Reading a nanobody interface, one variant at a time

The surface this nanobody covers is built mostly from strands, with exposed aromatic side chains, several arginines and lysines, and a stretch of backbone open to hydrogen bonding. It belongs to a peptidase inhibitor family I36 protein from Kitasatospora sp. MMS16-BH015. All structures and binding effects described here are computed, and none is measured.

Target sequence: MSTPAVSKKIALLGLAAASVLAGPAPAEAATTSVKVVRGHGLEACPADYLCLYENPDYNGSADARIWVIGEGKVDSLAASGGDDVARSAYMNANNRNARAYLYAEHAEHGAAVRMDQQVRRRLPAMDDLNGREENGDKVSHLNFDRQVSSTVFWRS

Starting nanobody: QVQLVESGGGLVQAGGSLRLSCAASGYTSDIFDMGWFRQAPGKEREGVAAMDLVFGDTLYADSVKGRFTISRDKGKNTVYLQMDSLKPEDTATYYCAAIEVKDDSPATIHWGQGTQVTVSS

Predicted starting complex, target first:
């Protein structure tokens, strides 16, 4: 509910309470799509970001790469070294309407997995997920381990 | 420059039906969510129905469940709101909305101009 005041009506899914946009100034509307850091654990993912982790369980207890992704589309993780690498994920955004899509192919093609506040914002492993094929068919038991190539993320 | 155009509003007796349409034009491949909001005079705009365009899942306000159905036409960038069993309380201006997400930027919500629905007793 704690919505920034000027982010208006972005929450089409989450109609309950119509968390009105009105977010305060978009404090750090990120224009940098992907930063790569080293770390481990959920605490290594900054607030209001989507994080993809090189290893399962958010890199366990050993530092490894984390792709820290701001709002928007990332058509390819290849330039950051993240294409077909991630094995766990965390969407560290608490707004009810935050959502991420993880895609198996570049430019938002291929099978997809959704992360949201209502179902799942943490993926400690990605080898057995509910998702959707590009043709729209829902699929269970989808293996997305090391499959993510593009992303879409918004937090309000 | 996404634009949304609503149609299908009007005056109808309680118990009747209307079907609203929302056609999206411009560059629409970056639209990930679409839905309907409504606003009655003196009230805040409230969500009515929405569809996740990637997964096809739908969501409805409790006040319209079982009476309203959102659907889409995949061959055209058009969503519909079928409104059955209309009540005077459904009287409002209905707005189509869409969420656009572009590279490296916050999402943008686009709004239509609204279409009036009036349900008389």

Numbering runs sequentially along each chain, not by an antibody scheme. In the starting model, binder Phe32 of CDR1 rests against target Lys73, Tyr101, Val152 and Trp154. Aspartates in CDR1 and CDR2 pair with the target's basic residues, while CDR3 lies along target Glu71 to Lys73. Each variant is made from, and compared with, the baseline, meaning the best design so far. Substitutions are always in the binder.

Q: Might the variant with Lys102 to Gly and Asp103 to Asn be expected to bind more poorly?

A: No; predicted binding is similar, and the baseline stays. Binder Asp103 sits near the like charge of target Asp75, whereas Asn hydrogen-bonds to it and to the backbone of target Lys73. Gly102 keeps its predecessor's backbone bond to Lys73, but the pose shifts and binder Asp30 nears target Glu108. Gains and losses may cancel.

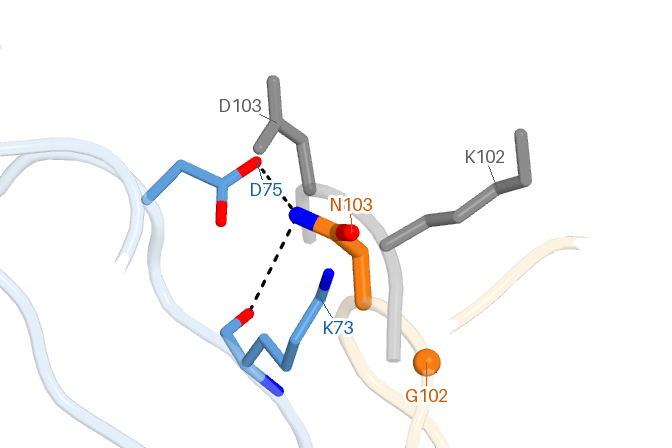
Lys102 to Gly and Asp103 to Asn, with old side chains gray, new ones orange, and target Lys73 and Asp75 blue. Dashes in these pictures mark polar contacts in a single prediction; the description keeps to bonds found in a majority of the models.

Q: What consequence does Asp104 to Ser have for binding?

A: Predicted binding becomes stronger, and this variant becomes the baseline. Asp104 touches target Thr31 and hydrogen-bonds to target Ser33. With Ser, the binder repositions and forms a backbone bond to target Lys73 instead. A small, uncharged residue plausibly lets CDR3 settle along this strand, which is flanked by acidic residues.

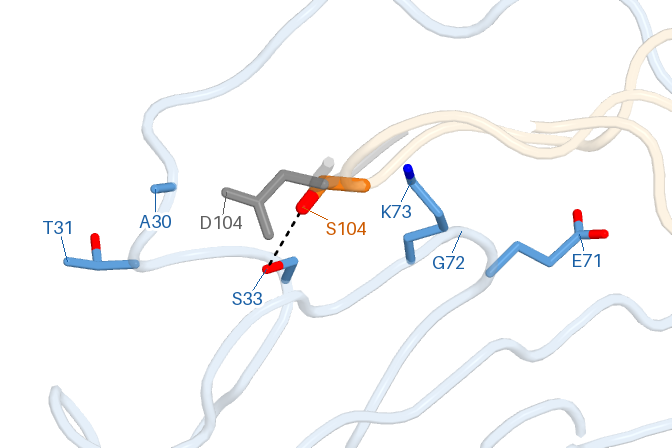
Asp104 to Ser, with target Thr31, Ser33 and Glu71 to Lys73.

Q: Does the Ser104 to Gly variant hold on to the target more tightly?

A: Seemingly not; its modelled grip loosens, so Ser stays. The backbone bond to target Lys73 survives, but the pose moves and contacts with the target's Ile10, Leu13 and Leu15 rearrange. Glycine may leave the loop too flexible.

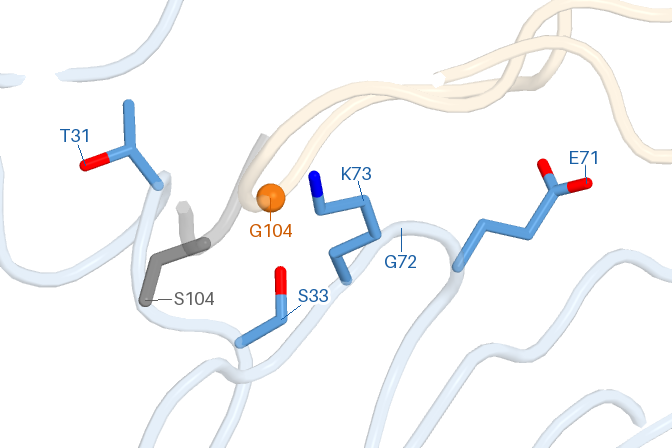
Ser104 to Gly, with target Thr31, Ser33 and Glu71 to Lys73.

Q: Is Phe32 to Tyr, together with Ser105 to Ala, deleterious to binding?

A: No, the pair is predicted to be neutral, and it is not kept. In a shifted pose, Tyr32 still meets target Tyr101, Val152 and Trp154, though no longer Lys73. Ala105 retains the bonds to target Glu71 and Gly72, which run between backbones and need no serine hydroxyl.

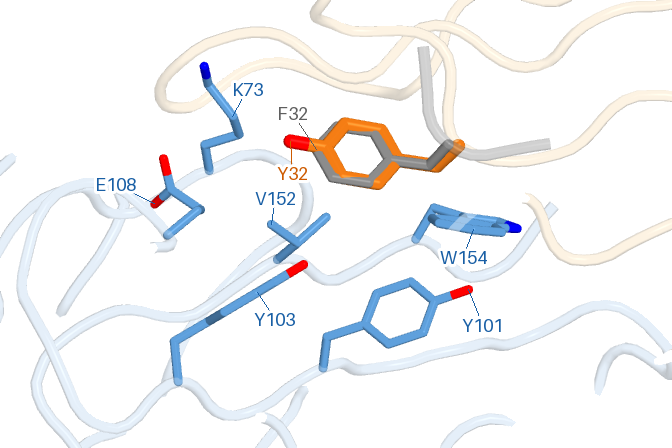
Phe32 to Tyr, with target Lys73, Tyr101, Val152 and Trp154.

Q: How should the variant with Ala50 to Trp and Ser105 to His rank against the baseline?

A: Level in predicted binding, so the baseline stands. Ala50 in CDR2 touches target Leu12 and Leu15, while Trp finds no lasting partner in the altered pose. His105 only grazes target Glu71 and Gly72. The contacts do not explain why these losses cost so little.

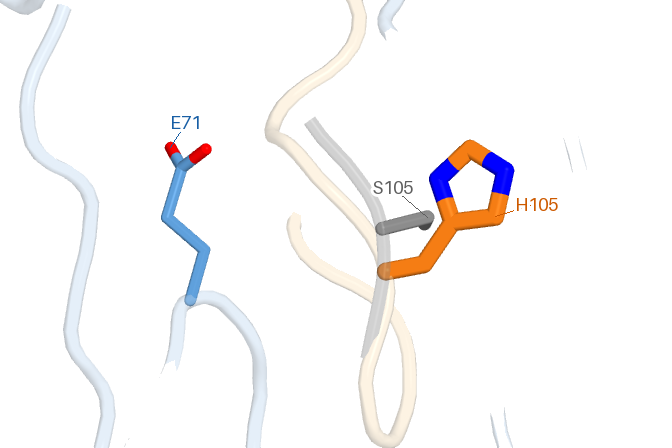
Ser105 to His, with target Glu71.

Q: Might Val101 to Tyr with Ile109 to His be expected to weaken binding?

A: Yes, far poorer binding is expected, and both are dropped. Binder Val101 fits against target Gly72, Val152 and Trp154, while Ile109 has no consistent contact. The variant cannot be placed reliably. A tyrosine may be too large for the valine's space, but the two effects cannot be separated.

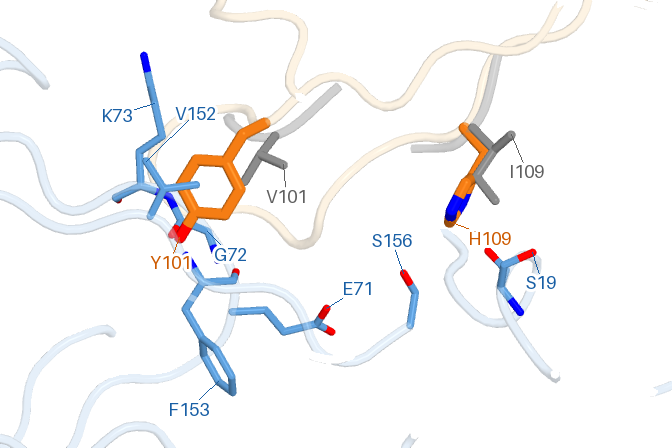
Val101 to Tyr and Ile109 to His, overlaid on the earlier pose, with target Gly72, Val152 and Phe153.

Q: What consequence do Leu59 to Met and Ser105 to Arg have for binding?

A: Essentially none is predicted, and neither is carried forward. Met59 takes over the leucine's hydrophobic contact with target Leu13, and Arg105 preserves the backbone bonds to target Glu71 and Gly72. Position 105 appears to have room for a long, positive side chain.

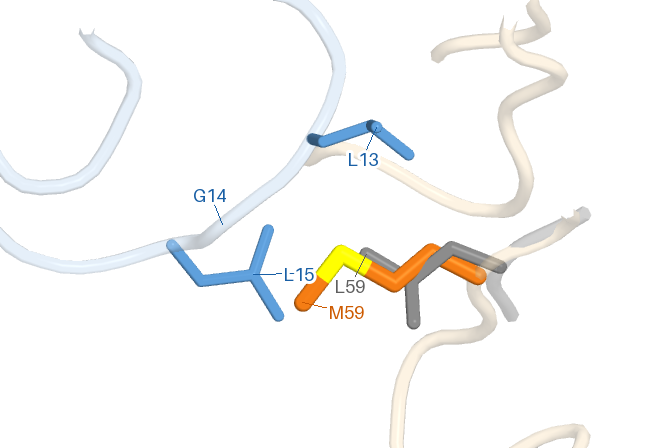
Leu59 to Met, with target Leu13, Gly14 and Leu15.

Q: Does the variant with Gly35 to Leu and Ala107 to Ile hold on more tightly?

A: Seemingly not; its predicted grip loosens greatly, and it is set aside. Binder Ala107 lies against target Trp154, while Gly35 makes no lasting target contact. No dependable pose emerges for the variant. Added bulk could crowd the tryptophan or disturb the nanobody's own packing.

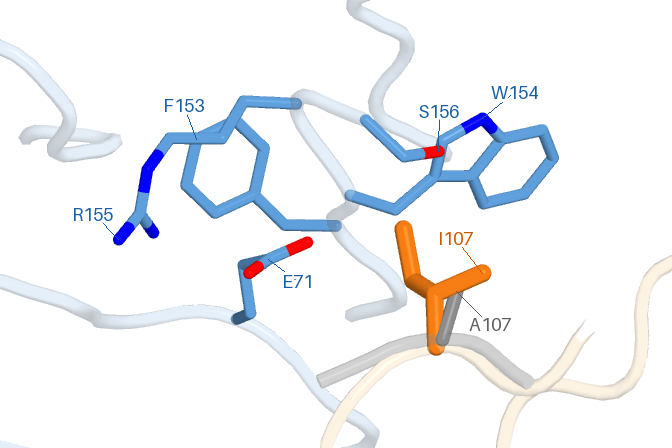
Ala107 to Ile, overlaid on the earlier pose, with target Glu71 and Phe153 to Ser156.

Q: Is Ser105 to Asp deleterious to binding?

A: Yes, severely so in the prediction, and Ser remains. The pose shifts, yet the backbone bonds to target Glu71 and Gly72 persist. Since variants carrying Ala, His or Arg here hold level, size is an unlikely cause. Repulsion between the new carboxylate and Glu71 is a more plausible one.

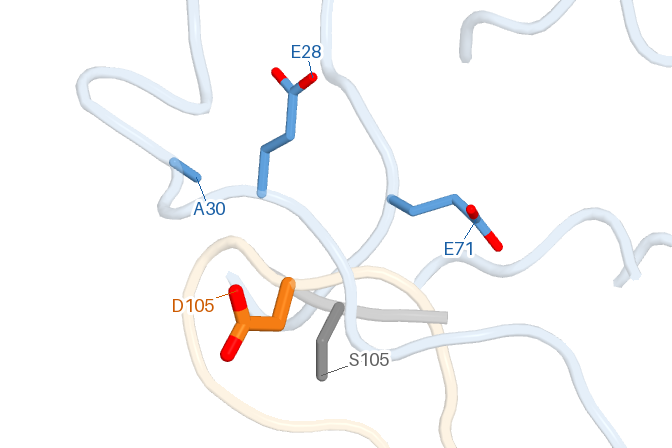
Ser105 to Asp, with target Glu28, Ala30 and Glu71.

Q: How should the Phe32 to Ile variant rank against the baseline?

A: Far below it in predicted binding, so Phe stays. The ring spans target Lys73, Tyr101, Val152 and Trp154, whereas Ile merely brushes target Arg99, Tyr101 and Trp154. Binder Val101 also loses target Gly72 and Trp154. Given that Tyr is tolerated, this patch seems to need a broad aromatic ring, and hydrophobicity alone falls short.

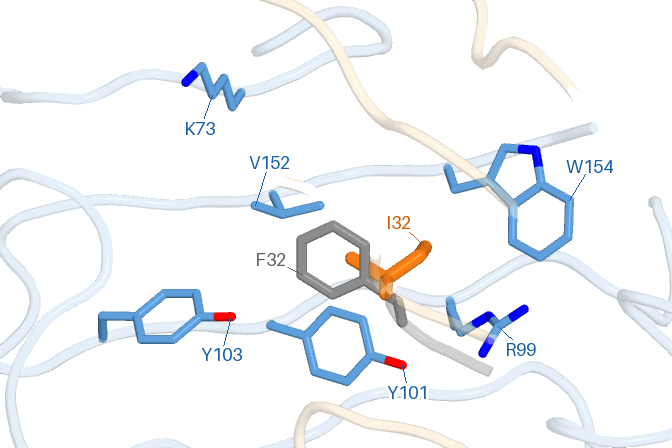
Phe32 to Ile, with target Arg99, Tyr101, Val152 and Trp154.

Q: Might Phe32 to Ile combined with Ser105 to Asn be expected to bind more poorly?

A: Yes, much poorer binding is expected, and the baseline holds. There is no trustworthy pose from which to read new contacts. Losing the ring at position 32 could account for the result, so little can be learned about Asn105.

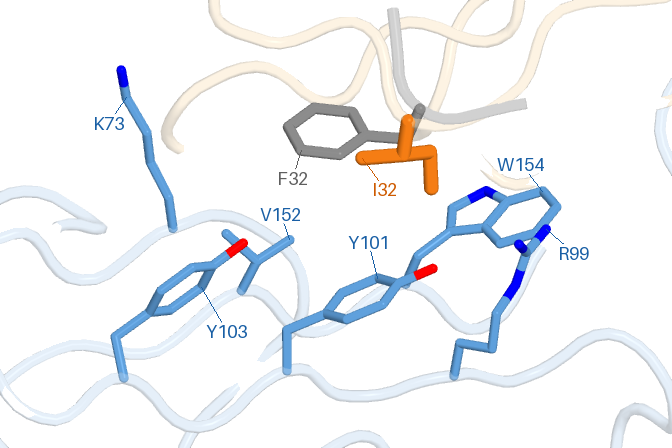
Phe32 to Ile in the paired variant, with target Lys73, Tyr101, Val152 and Trp154.

Q: What consequence do Val54 to Leu and Leu59 to His have for binding?

A: Computed binding becomes much weaker, and neither is kept. Leu54 stays on target Tyr101 and reaches Tyr103, but the backbone bond to target Arg132 passes to binder Phe55. His59 gives up target Leu13, and in the shifted pose binder Asp57 loses its salt bridge to target Lys138. Either substitution could be unsettling CDR2.

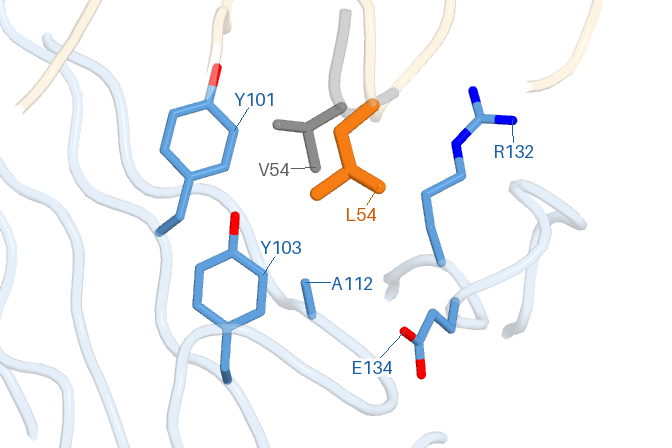
Val54 to Leu, with target Tyr101, Tyr103 and Arg132.

Q: Does the variant with Asp103 to Asn and Ser104 to Asn hold on more tightly?

A: Seemingly yes, by prediction, and it becomes the baseline. Asn103 leans on target Lys73 and replaces the like-charge encounter with target Asp75 with a hydrogen bond. Asn104 keeps the backbone bond to Lys73 and adds packing and a hydrogen bond with target Thr32, although binder Leu59 leaves target Leu13. Relief of repulsion and the added contacts may both contribute.

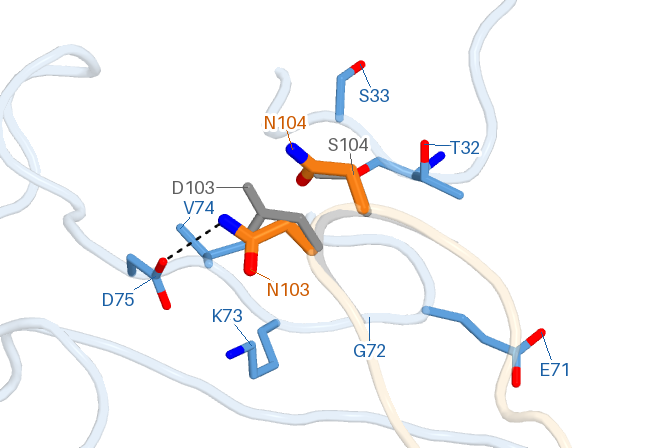
Asp103 to Asn and Ser104 to Asn, with target Thr32, Lys73 and Asp75.

Q: Is Lys102 to Gly, made alone, deleterious to binding?

A: Yes, it is predicted to be, so Lys stays. The backbone bond to target Lys73 remains, but binder Asn104 no longer rests on target Thr32, and binder Asp30 again approaches target Glu108. Glycine may slacken the loop, a cost that could have masked a benefit from Asn103 in the first variant.

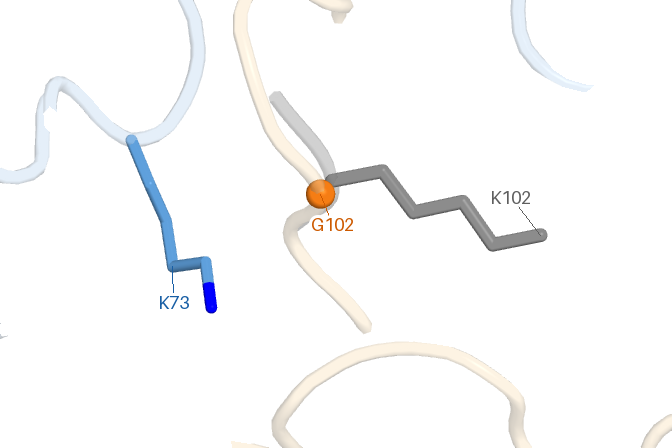
Lys102 to Gly, with the old binder overlaid on the new pose beside target Lys73.

Q: How should the variant with Ile99 to Lys and Ser105 to Ala rank against the baseline?

A: Above it in predicted binding, and both substitutions are carried forward. Like Ile, binder Lys99 lies against target Trp154, but it also hydrogen-bonds to the backbone of target Ser156. Lysine seems suited to this spot, offering a hydrocarbon stem for the ring and a polar tip beyond it. Ala105 keeps the backbone bonds to target Glu71 and Gly72, and the binder's framework Lys74 gains a bond to target Asn135. This pair alone cannot show which substitution matters.

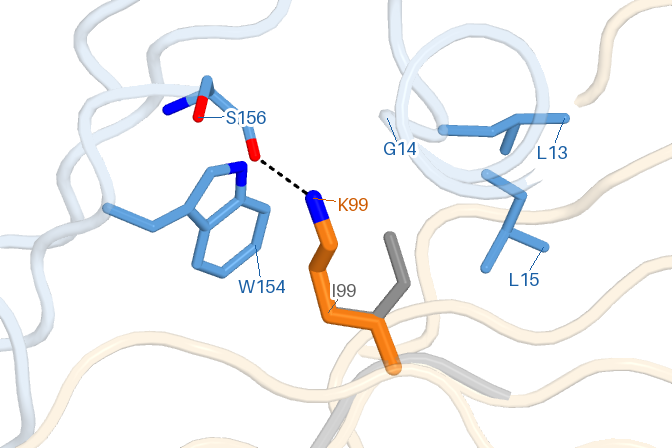
Ile99 to Lys, with the old binder overlaid on the new pose beside target Trp154 and Ser156.

Q: Might the Lys99 to Leu variant be expected to bind more poorly?

A: Yes, far poorer binding is expected, and Lys is retained. Leu touches target Trp154 and Leu12, but the bond to target Ser156 disappears and the pose moves. This single substitution suggests that the lysine's charged tip is worth more than extra hydrophobic contact.

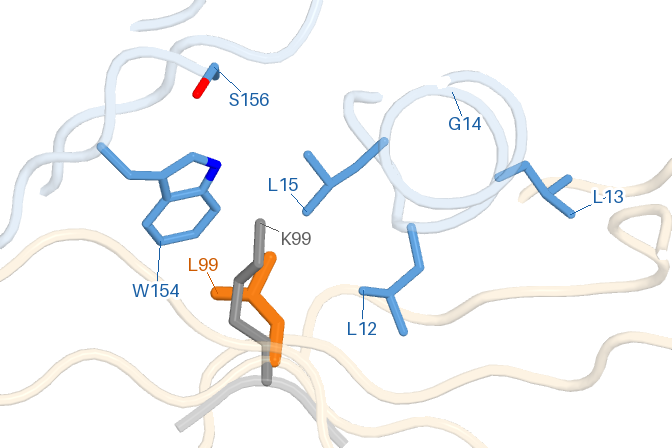
Lys99 to Leu, with target Leu12, Trp154 and Ser156.

Q: What consequence do Lys99 to Val and Val101 to Ile have for binding?

A: Predicted binding becomes much weaker, and the baseline is unchanged. Val99 scarcely reaches target Trp154 and makes no bond to target Ser156. In the shifted pose, Ile101 keeps the valine's partners and adds target Lys73. Losing the lysine could suffice as an explanation, leaving the effect of Ile101 uncertain.

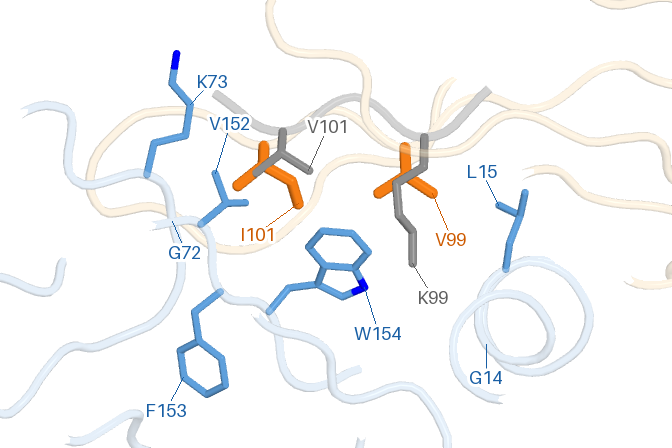
Lys99 to Val and Val101 to Ile, with target Gly72, Lys73, Val152 and Trp154.

Q: Does the variant with Lys99 to Ile and Asn103 to Val hold on more tightly?

A: Seemingly not; its computed grip is far looser, and it is discarded. Ile99 contacts target Leu15 and Trp154, and Val103 still touches target Lys73. However, their predecessors' hydrogen bonds to target Ser156 and Asp75 vanish, as does the one from binder Lys74 to target Asn135. Packing apparently cannot replace these polar contacts.

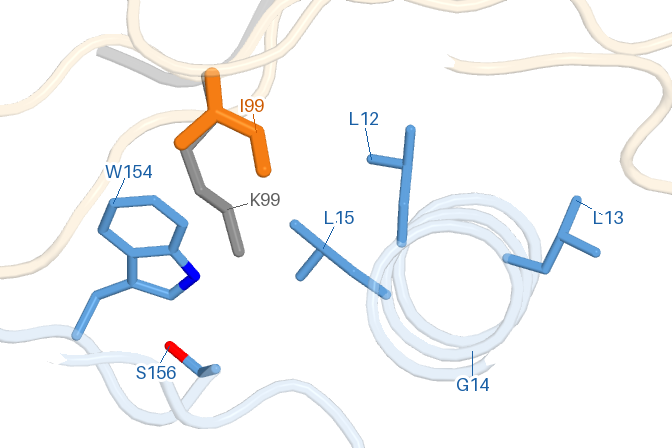
Lys99 to Ile, with target Leu15, Trp154 and Ser156.

The best design overall differs from the start by Ile99 to Lys, Asp103 to Asn, Asp104 to Asn and Ser105 to Ala, all in CDR3. It is predicted to bind far better than the starting nanobody, and its interface is modelled with confidence.

Final nanobody: QVQLVESGGGLVQAGGSLRLSCAASGYTSDIFDMGWFRQAPGKEREGVAAMDLVFGDTLYADSVKGRFTISRDKGKNTVYLQMDSLKPEDTATYYCAAKEVKNNAPATIHWGQGTQVTVSS

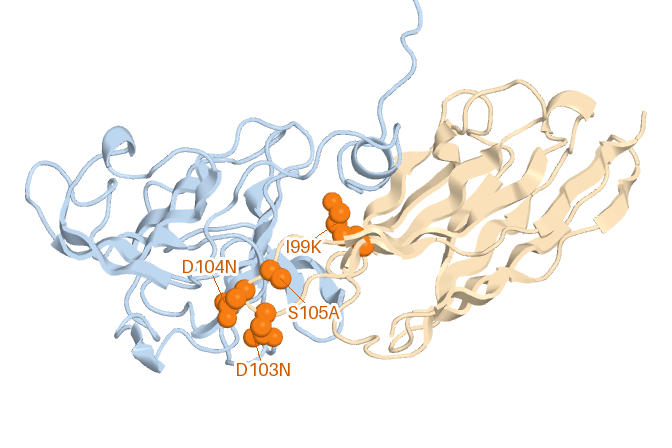
The final complex, with the target pale blue, the binder pale orange and side chains that differ from the start as orange spheres.

For this target, the predictions favor an aromatic ring at binder position 32, against target Tyr101, Val152 and Trp154. They favor lysine at binder position 99, lying along that tryptophan and reaching the backbone of target Ser156, with compact binder residues Val101 and Ala107 nearby. Where CDR3 pairs with the backbone of target Glu71 to Lys73, they favor keeping Lys102 and placing neutral polar residues at 103 and 104, while 105 accepts varied sizes.

The rest of the modelled interface rests largely on binder Val54 and Phe55 against target Tyr101, binder Leu59 against the target's hydrophobic N-terminal segment, and salt bridges from binder Asp30, Asp33, Asp52 and Asp57 to target Lys73, Arg99, Arg114 and Lys138. Those aspartates and Phe55 are never varied, so their importance is inferred from contacts alone.

The predictions argue against acidic side chains at binder positions 103 to 105, glycine at 102 or 104, isoleucine at 32 and purely aliphatic residues at 99. On the weaker evidence of paired substitutions, they also discourage extra bulk at 35, 54, 101 and 107, and histidine at 59 or 109.